An arginine on one of the target's loops sat in the middle of the site, offering a positive charge for pairing and a long side chain for packing. The target was a bacterial CoA-binding protein, and the binder was a 65-residue minibinder.

Target sequence: MEDSARKQMLSQYKRVHMIGISPKPERPSHKVAMYLVAHGYEVIGIRPGVDHIDGIPCFPDVASAPGPIEILDVFRASQYVPEIVEQAIKHNVKWLWLQEGVTHTEAEQKARDAGITVTSDLCIKKEHTRLLQHQ

Starting binder sequence: YSYRDDFRREFRRFMRRSGEDYFKDYRTGRRYSRREVRRMFRRYLRRGSYRAIDRFMYRFDLYLY

Modelled complex:
């Protein structure tokens, strides 16, 4: 994906569903979530066990969260990506974003074959800073 | 490799990198010792479904991401 297309996507979509958000401020998922909120994104957490994290509403799975899903941002180990792709296809996700260190070649291709745009092994916060805040 | 092996590796990695002696149950706010959490994890690992073990990992926030 070219920088211009990624920049356009980050400007176009303002709702981010984040799989794997942590309540601990030191975790990458939490830092990214707070960054996105501070920059005008509606962040919706996908993780069981809590109703909210610092004002971000949380839901136990993709199916229970309010839709539509624009960007599905994934903080999970790569072995979990295939089942996340199954949910992304089922729920008509627009953009599947796999964070740094998250890759699964076969599952990513399956998502692309289903018409989902896929970004992988990149931090959405770093890309937002680089593309939209870098002046 | 089974999903149980994956969870075991994830749990071990977390516990090796965590210096904490007590872990918060984010469902209740109660804190449990490292030994208690290990004992609970072993029980979930032996008998739990994929979803039950994953929910246990989130209950104590045991993922490194």
């Amino acid at each position: 994906m070219e920088d211009s297309a990624r920049k356009q996507m980050l400007s176009q979509y303002k709702r981010v569903h984040m799989i794997g958000i942590s309540p601990k401020p030191e975790r990458p998922s939490h830092k990214v979530a707070m960054y996105l909120v501070a920059h005008g994104y509606e962040v919706i957490g996908i993780r069981p066990g809590v109703d909210h994290i610092d004002g971000i509403p949380c839901f136990p799975d993709v199916a229970s969260a309010p839709g539509p899903i624009e960007i599905l941002d994934v903080f999970r180990a790569s072995q979990y990506v295939p089942e996340i792709v199954e949910q992304a296809i089922k729920h008509n996700v627009k953009w599947l974003w796999l964070q740094e260190g998250v890759t699964h070649t076969e599952a990513e291709q399956k998502a692309r074959d289903a018409g989902i745009t896929v970004t992988s092994d990149l931090c959405i916060k770093k890309e937002h800073t680089r593309l939209l805040q870098h002046q | 490799y089974s999903y149980r092996d994956d969870f075991r590796r994830e749990f071990r990695r977390f516990m090796r990198r965590s210096g904490e002696d007590y872990f918060k149950d984010y469902r209740t706010g109660r804190r449990y010792s490292r030994r208690e959490v290990r004992r609970m994890f072993r029980r979930y690992l032996r008998r739990g479904s994929y979803r039950a073990i994953d929910r246990f990992m989130y209950r104590f926030d045991l993922y490194l991401y």

That arginine, target R76, began in a salt bridge with binder D54. The binder's third helix faced target R47, P48, Y80 and E83, while its C-terminal loop reached target S22 to K24, S29 and F75. All structures and binding outcomes here were computational estimates, and none was measured. Every change refers to the binder, and the starting sequence served as the first working design.

## Design 1: F14V/Y50R

F14V/Y50R increased predicted affinity. On binder helix 3, Y50 had packed against target Y80 and E83 and hydrogen-bonded to E83. Arginine stayed against Y80 and formed a salt bridge with E83, a plausible source of the gain. Position 14, on helix 1, only grazed the target before and after, and binder F7 stopped packing against target Y80. Neither change could be credited alone, and both entered the working design.

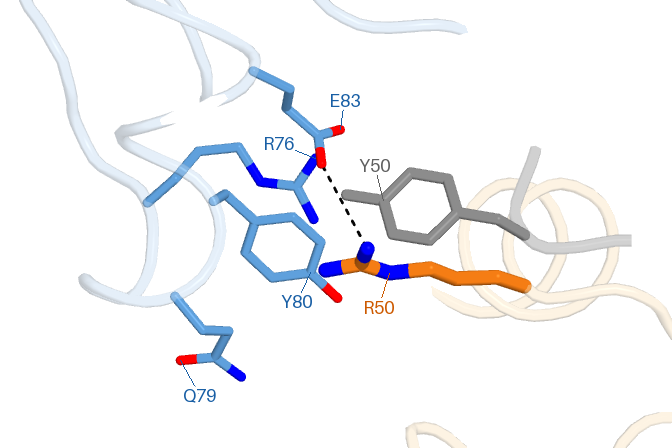
Y50R is shown near target R76, Q79, Y80 and E83, with the old side chain gray, the new one orange and target residues blue. Only one of the repeated predictions is pictured each time, with dashes for its possible hydrogen bonds; some don't hold up in repeat predictions, and the text doesn't count them.

## Design 2: Y26R/Y58V

With Y26R/Y58V, predicted affinity fell sharply and the binder adopted a different pose. Binder Y26, in a loop, had rested on target P23 and V50, whereas arginine found no stable partner. Y58, on helix 3, had packed against target G20, R47, P48 and R76 and hydrogen-bonded to both arginines; valine merely brushed R47. Either lost ring could have mattered, and the pair was discarded.

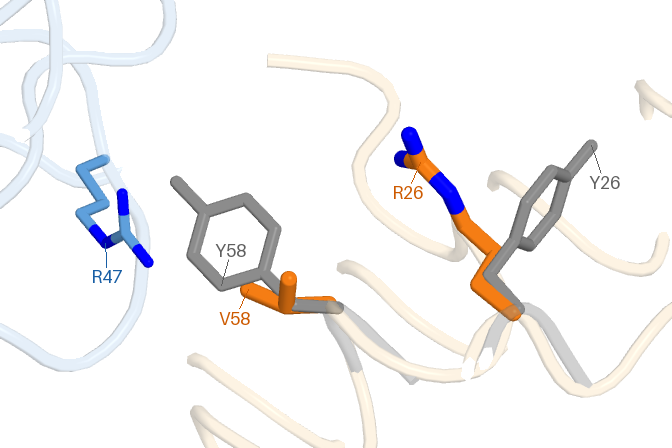
Y58V and Y26R are shown with target R47, with the old binder laid onto the new pose.

## Design 3: R27Y/D61L

R27Y/D61L brought a large decrease in predicted affinity, and no reliable pose emerged. Binder R27 had been a marginal loop contact with target G49. Binder D61, in the C-terminal loop, had hydrogen-bonded to target S22 and K24 and formed a salt bridge with R47. Leucine has no carboxylate for such pairing, a likely but unconfirmed cause. Neither change was kept.

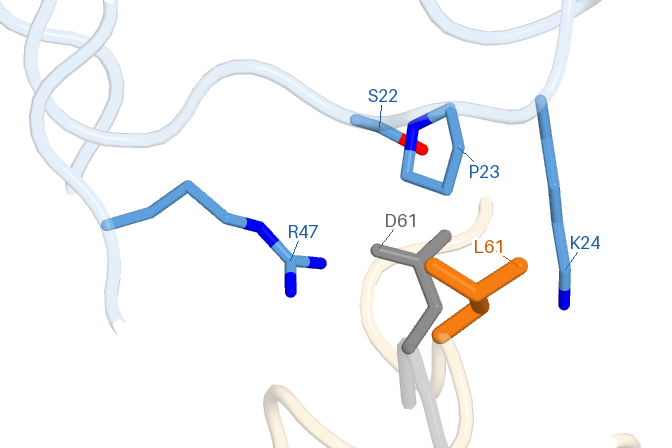
D61L is shown near target S22, P23, K24 and R47, with the variant laid onto the earlier pose.

## Design 4: D6E

D6E left predicted affinity essentially unchanged. On binder helix 1, aspartate had only just reached target Q79. The longer glutamate hydrogen-bonded to it, as did binder R50, but these bonds may have done little more than replace bonds to water. The working design kept D6.

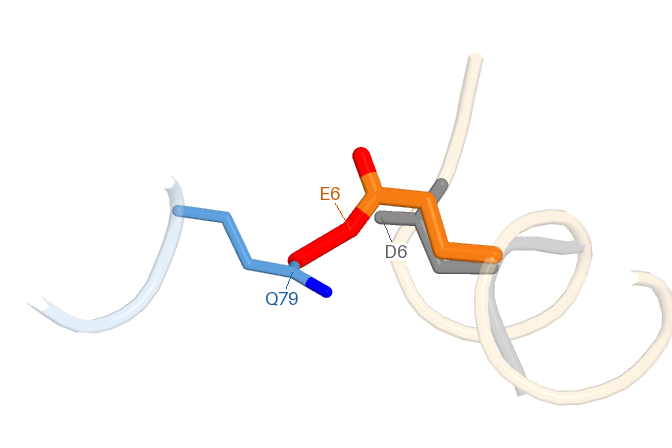
D6E is shown beside target Q79.

## Design 5: Y3F

Predicted affinity held about level with Y3F. Neither ring at this helix 1 position made lasting contact with the target, so the hydroxyl apparently had no role in the interface. Y3 stayed.

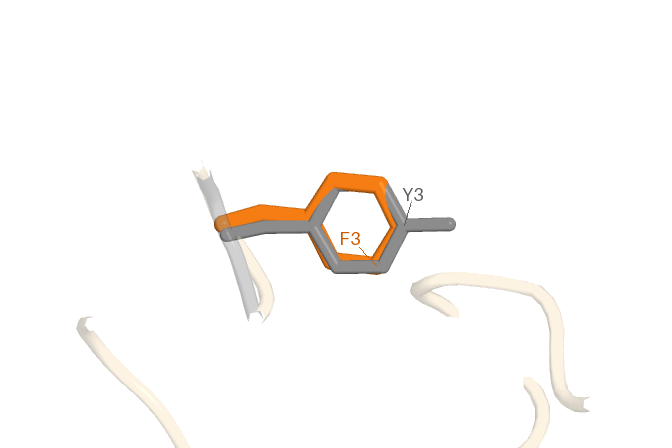
Y3F is shown with no target residue close enough to be drawn.

## Design 6: F7D/R27W

F7D/R27W decreased predicted affinity. Tryptophan at binder position 27 packed against target P48 and G49, where arginine had only skimmed G49. On helix 1, aspartate lost the faint contact of F7 with target Y80. The contacts did not explain the decrease, though replacing a hydrophobic residue with a charge might have unsettled the helix. Both changes were dropped.

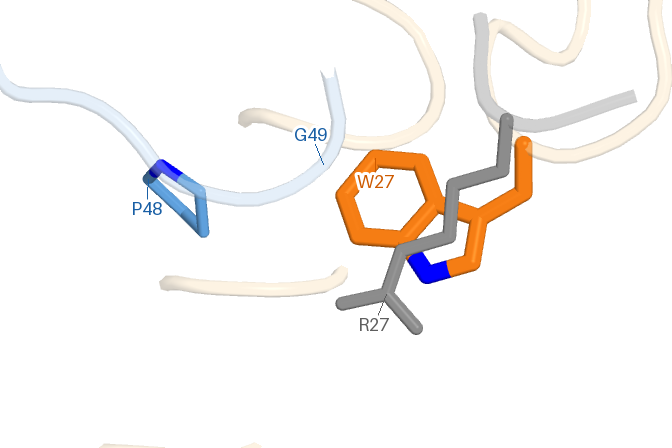
R27W is shown beside target P48 and G49.

## Design 7: D6F

D6F produced an increase in predicted affinity. Where aspartate had hardly met target Q79, phenylalanine packed against A77, Q79 and Y80. Given the neutral result with glutamate, this patch seemed to reward nonpolar coverage more than hydrogen bonding. The gain came despite binder E20 now lying near the like-charged target E26. F6 joined the working design.

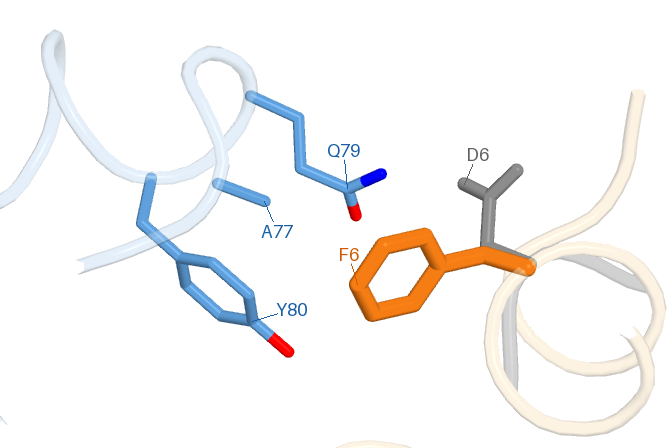
D6F is shown with target A77, Q79 and Y80.

## Design 8: Y26M/R50F

Predicted affinity dropped steeply with Y26M/R50F. Methionine in the binder loop retained the packing against target P23 and V50. Phenylalanine at binder position 50 still met target Y80 but could not pair with E83. The missing salt bridge was the visible loss, although a cost from methionine could not be excluded. The pair was set aside.

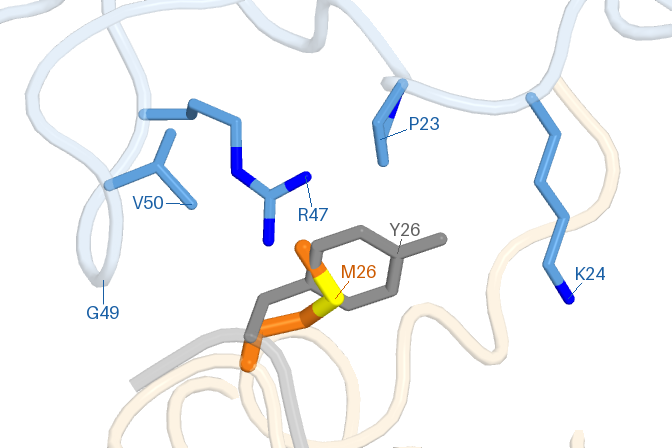
Y26M is shown with target P23, K24, R47, G49 and V50.

## Design 9: F60L/Y65F

F60L/Y65F lowered predicted affinity substantially. Position 60, on binder helix 3, remained at the fringe of target K24. At the binder's C-terminus, phenylalanine kept the packing of Y65 against target F75 and R76 and added G20, but the backbone-to-backbone hydrogen bond with S29 disappeared. A new salt bridge from binder E20 to target K24 did not compensate. These modest shifts did not clearly account for so large a loss, and neither change was retained.

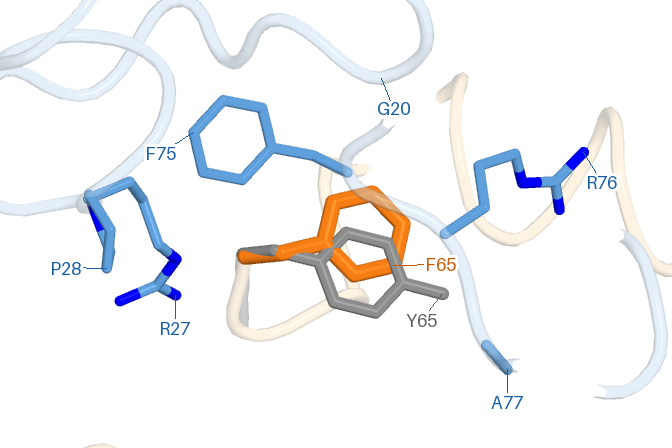
Y65F is shown with target G20, R27, P28, F75, R76 and A77.

## Design 10: D61E

D61E led to a decrease in predicted affinity. Glutamate preserved the hydrogen bond to target S22 and the salt bridge with R47, but stopped packing against S22, and a backbone hydrogen bond moved from target K24 to target R27. Binder E20 and Y65 gained polar contacts with target K24 and R76, respectively. With the charge unchanged, the shorter aspartate probably fitted this loop better, and it was kept.

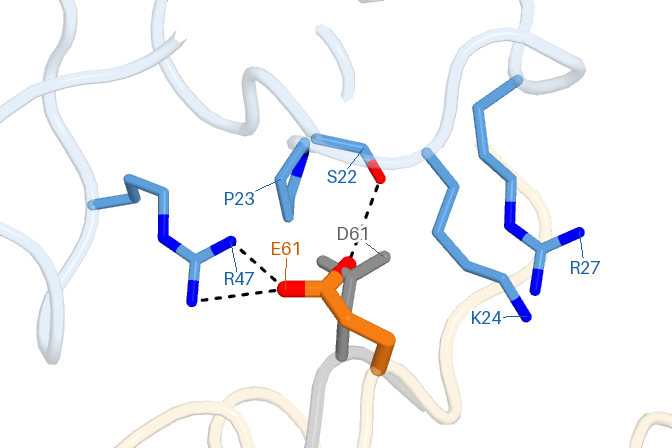
D61E is shown with target S22, P23, K24, R27 and R47.

## Design 11: Y58S

Y58S caused a large drop in predicted affinity. Serine still contacted target R47 and P48, even adding hydrogen bonds, but did not reach G20 or R76. Binder Y63 also lost its hydrogen bond to target R76. New contacts from binder D61 and Y65 did not make up the difference, suggesting that a small polar residue could not replace the ring's coverage. Y58 remained.

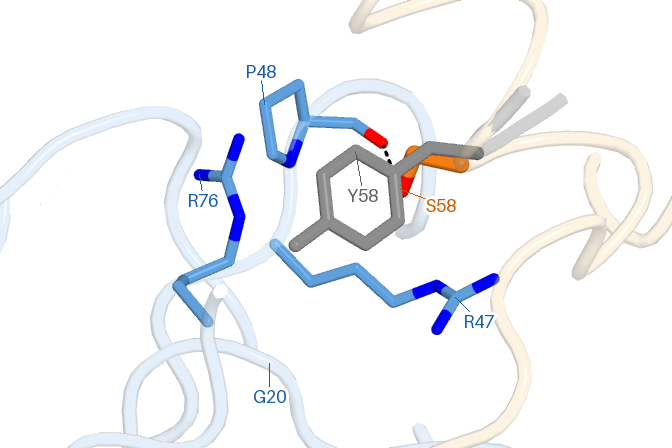
Y58S is shown with target G20, R47, P48 and R76.

## Design 12: L64F

With L64F, predicted affinity decreased markedly. Leucine in the binder's C-terminal loop had lightly touched target R27 and P28, and phenylalanine grazed only R27. The contacts left this result unexplained, though the larger ring may have strained the loop between binder Y63 and Y65. L64 was retained.

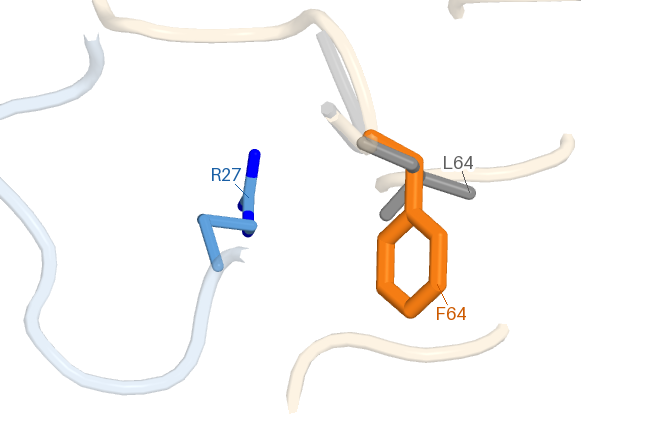
L64F is shown beside target R27.

## Design 13: Y58E/Y65W

Y58E/Y65W sharply reduced predicted affinity. Despite the nearby target arginines, glutamate at binder position 58 kept only the backbone hydrogen bond to R47. Tryptophan at the terminus packed against target F75, R76 and A77 and hydrogen-bonded to the F75 backbone, but lost the backbone-to-backbone bond with S29. Farther away, binder F6 left target Q79 and Y80, and binder R50 lost its salt bridge with E83. The disruption appeared to spread across the interface, and the pair was discarded.

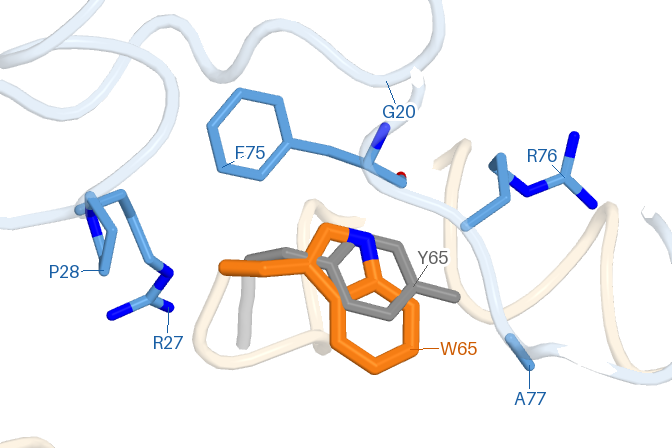
Y65W is shown with target G20, R27, P28, F75, R76 and A77.

## Design 14: R50Y

Restoring the starting tyrosine with R50Y decreased predicted affinity. It packed against target Y80 and hydrogen-bonded to it, and binder D54 also bonded to Y80, but the salt bridge with E83 was gone. This single change isolated the advantage of arginine, most likely its positive charge, which both aromatic alternatives lacked. R50 stayed.

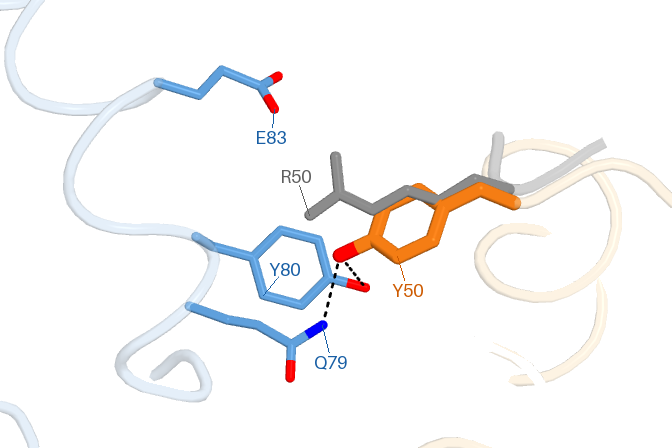
R50Y is shown with target Q79, Y80 and E83.

## Design 15: Y58M

Predicted affinity fell a long way with Y58M. Methionine kept the packing against target P48 and the backbone hydrogen bond to R47, but lost G20 and R76. Binder Y65 gained a hydrogen bond to target R76, while Y63 lost its own and D61 lost its backbone bond to target K24. A flexible hydrophobic chain apparently could not match tyrosine's flat ring and hydroxyl, so Y58 was kept.

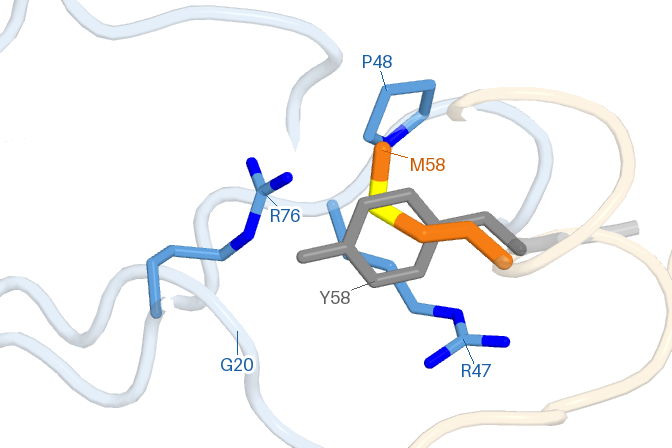
Y58M is shown with target G20, R47, P48 and R76.

## Design 16: Y58N/Y65H

Y58N/Y65H gave a large decrease in predicted affinity. Like serine, asparagine at binder position 58 contacted target R47 and P48 but missed G20 and R76. Histidine at the terminus hydrogen-bonded to the backbones of target G20 and F75, yet lost the backbone-to-backbone bond with S29. Binder D61 and Y63 also lost hydrogen bonds to target K24 and R76, respectively. Removing Y58 could have been enough, leaving the effect of histidine uncertain. Neither change was adopted.

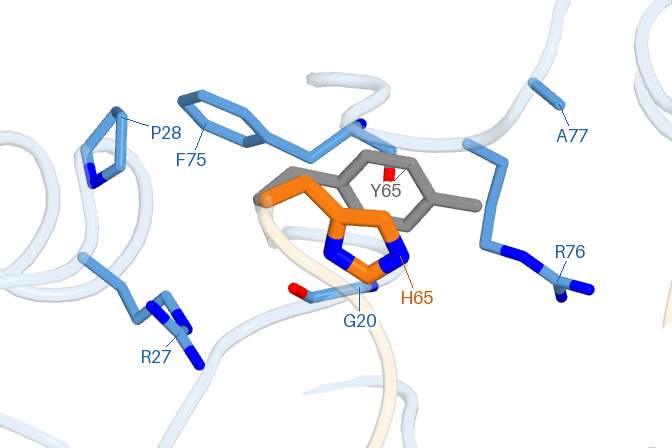
Y65H is shown with target G20, R27, P28, F75, R76 and A77.

## Design 17: F6D/F60Y

F6D/F60Y decreased predicted affinity. Aspartate at binder position 6 gave up the packing against target A77, Q79 and Y80 and only brushed Q79. Position 60 stayed on the edge of target K24 with either ring. Reversing D6F was the likelier cause, and the working design stood.

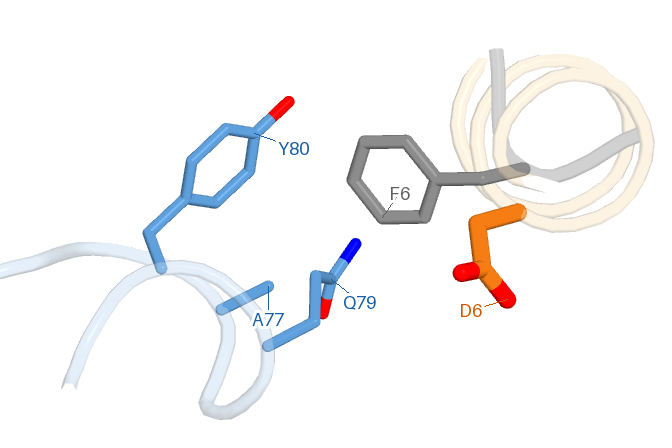
F6D is shown with target A77, Q79 and Y80.

## The resulting binder

Design 7, carrying D6F/F14V/Y50R, was the best overall. Its predicted affinity was far above that of the starting binder, and its interface was modelled with confidence.

Final binder sequence: YSYRDFFRREFRRVMRRSGEDYFKDYRTGRRYSRREVRRMFRRYLRRGSRRAIDRFMYRFDLYLY

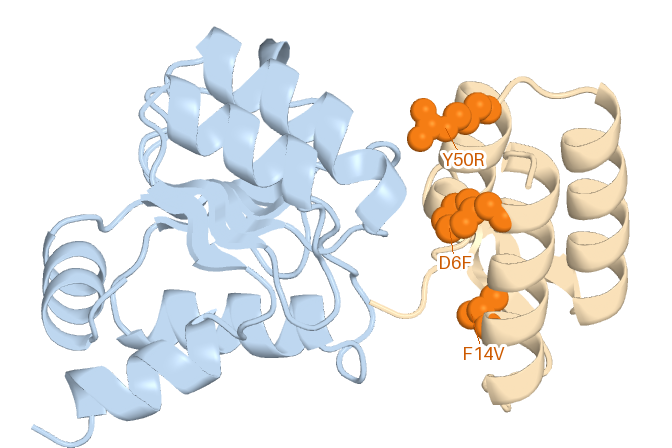
The whole final complex is shown with the target pale blue, the binder pale orange and the side chains that differ from the start as orange spheres.

## What the predictions favored

The predictions favored tyrosine at binder position 58, spanning target G20, R47, P48 and R76; small, flexible or acidic replacements all came with large losses. They also favored a short acidic residue at binder position 61 for target S22 to K24 and R47, arginine at 50 for target Y80 and E83, and phenylalanine at 6 over target A77, Q79 and Y80.

Binder Y26 rested on target P23 and V50, and binder Y65 on F75 and R76. Both tyrosines seemed worth keeping, though neither was changed alone. Binder D54 and Y63 supplied polar contacts to target R76 but were never varied.

The changes to avoid were removing the ring at binder position 58, lengthening the acid at 61, losing the positive charge at 50 and swapping leucine for phenylalanine at 64. Extra hydrogen bonds did not make up for lost packing or charge pairing in these models.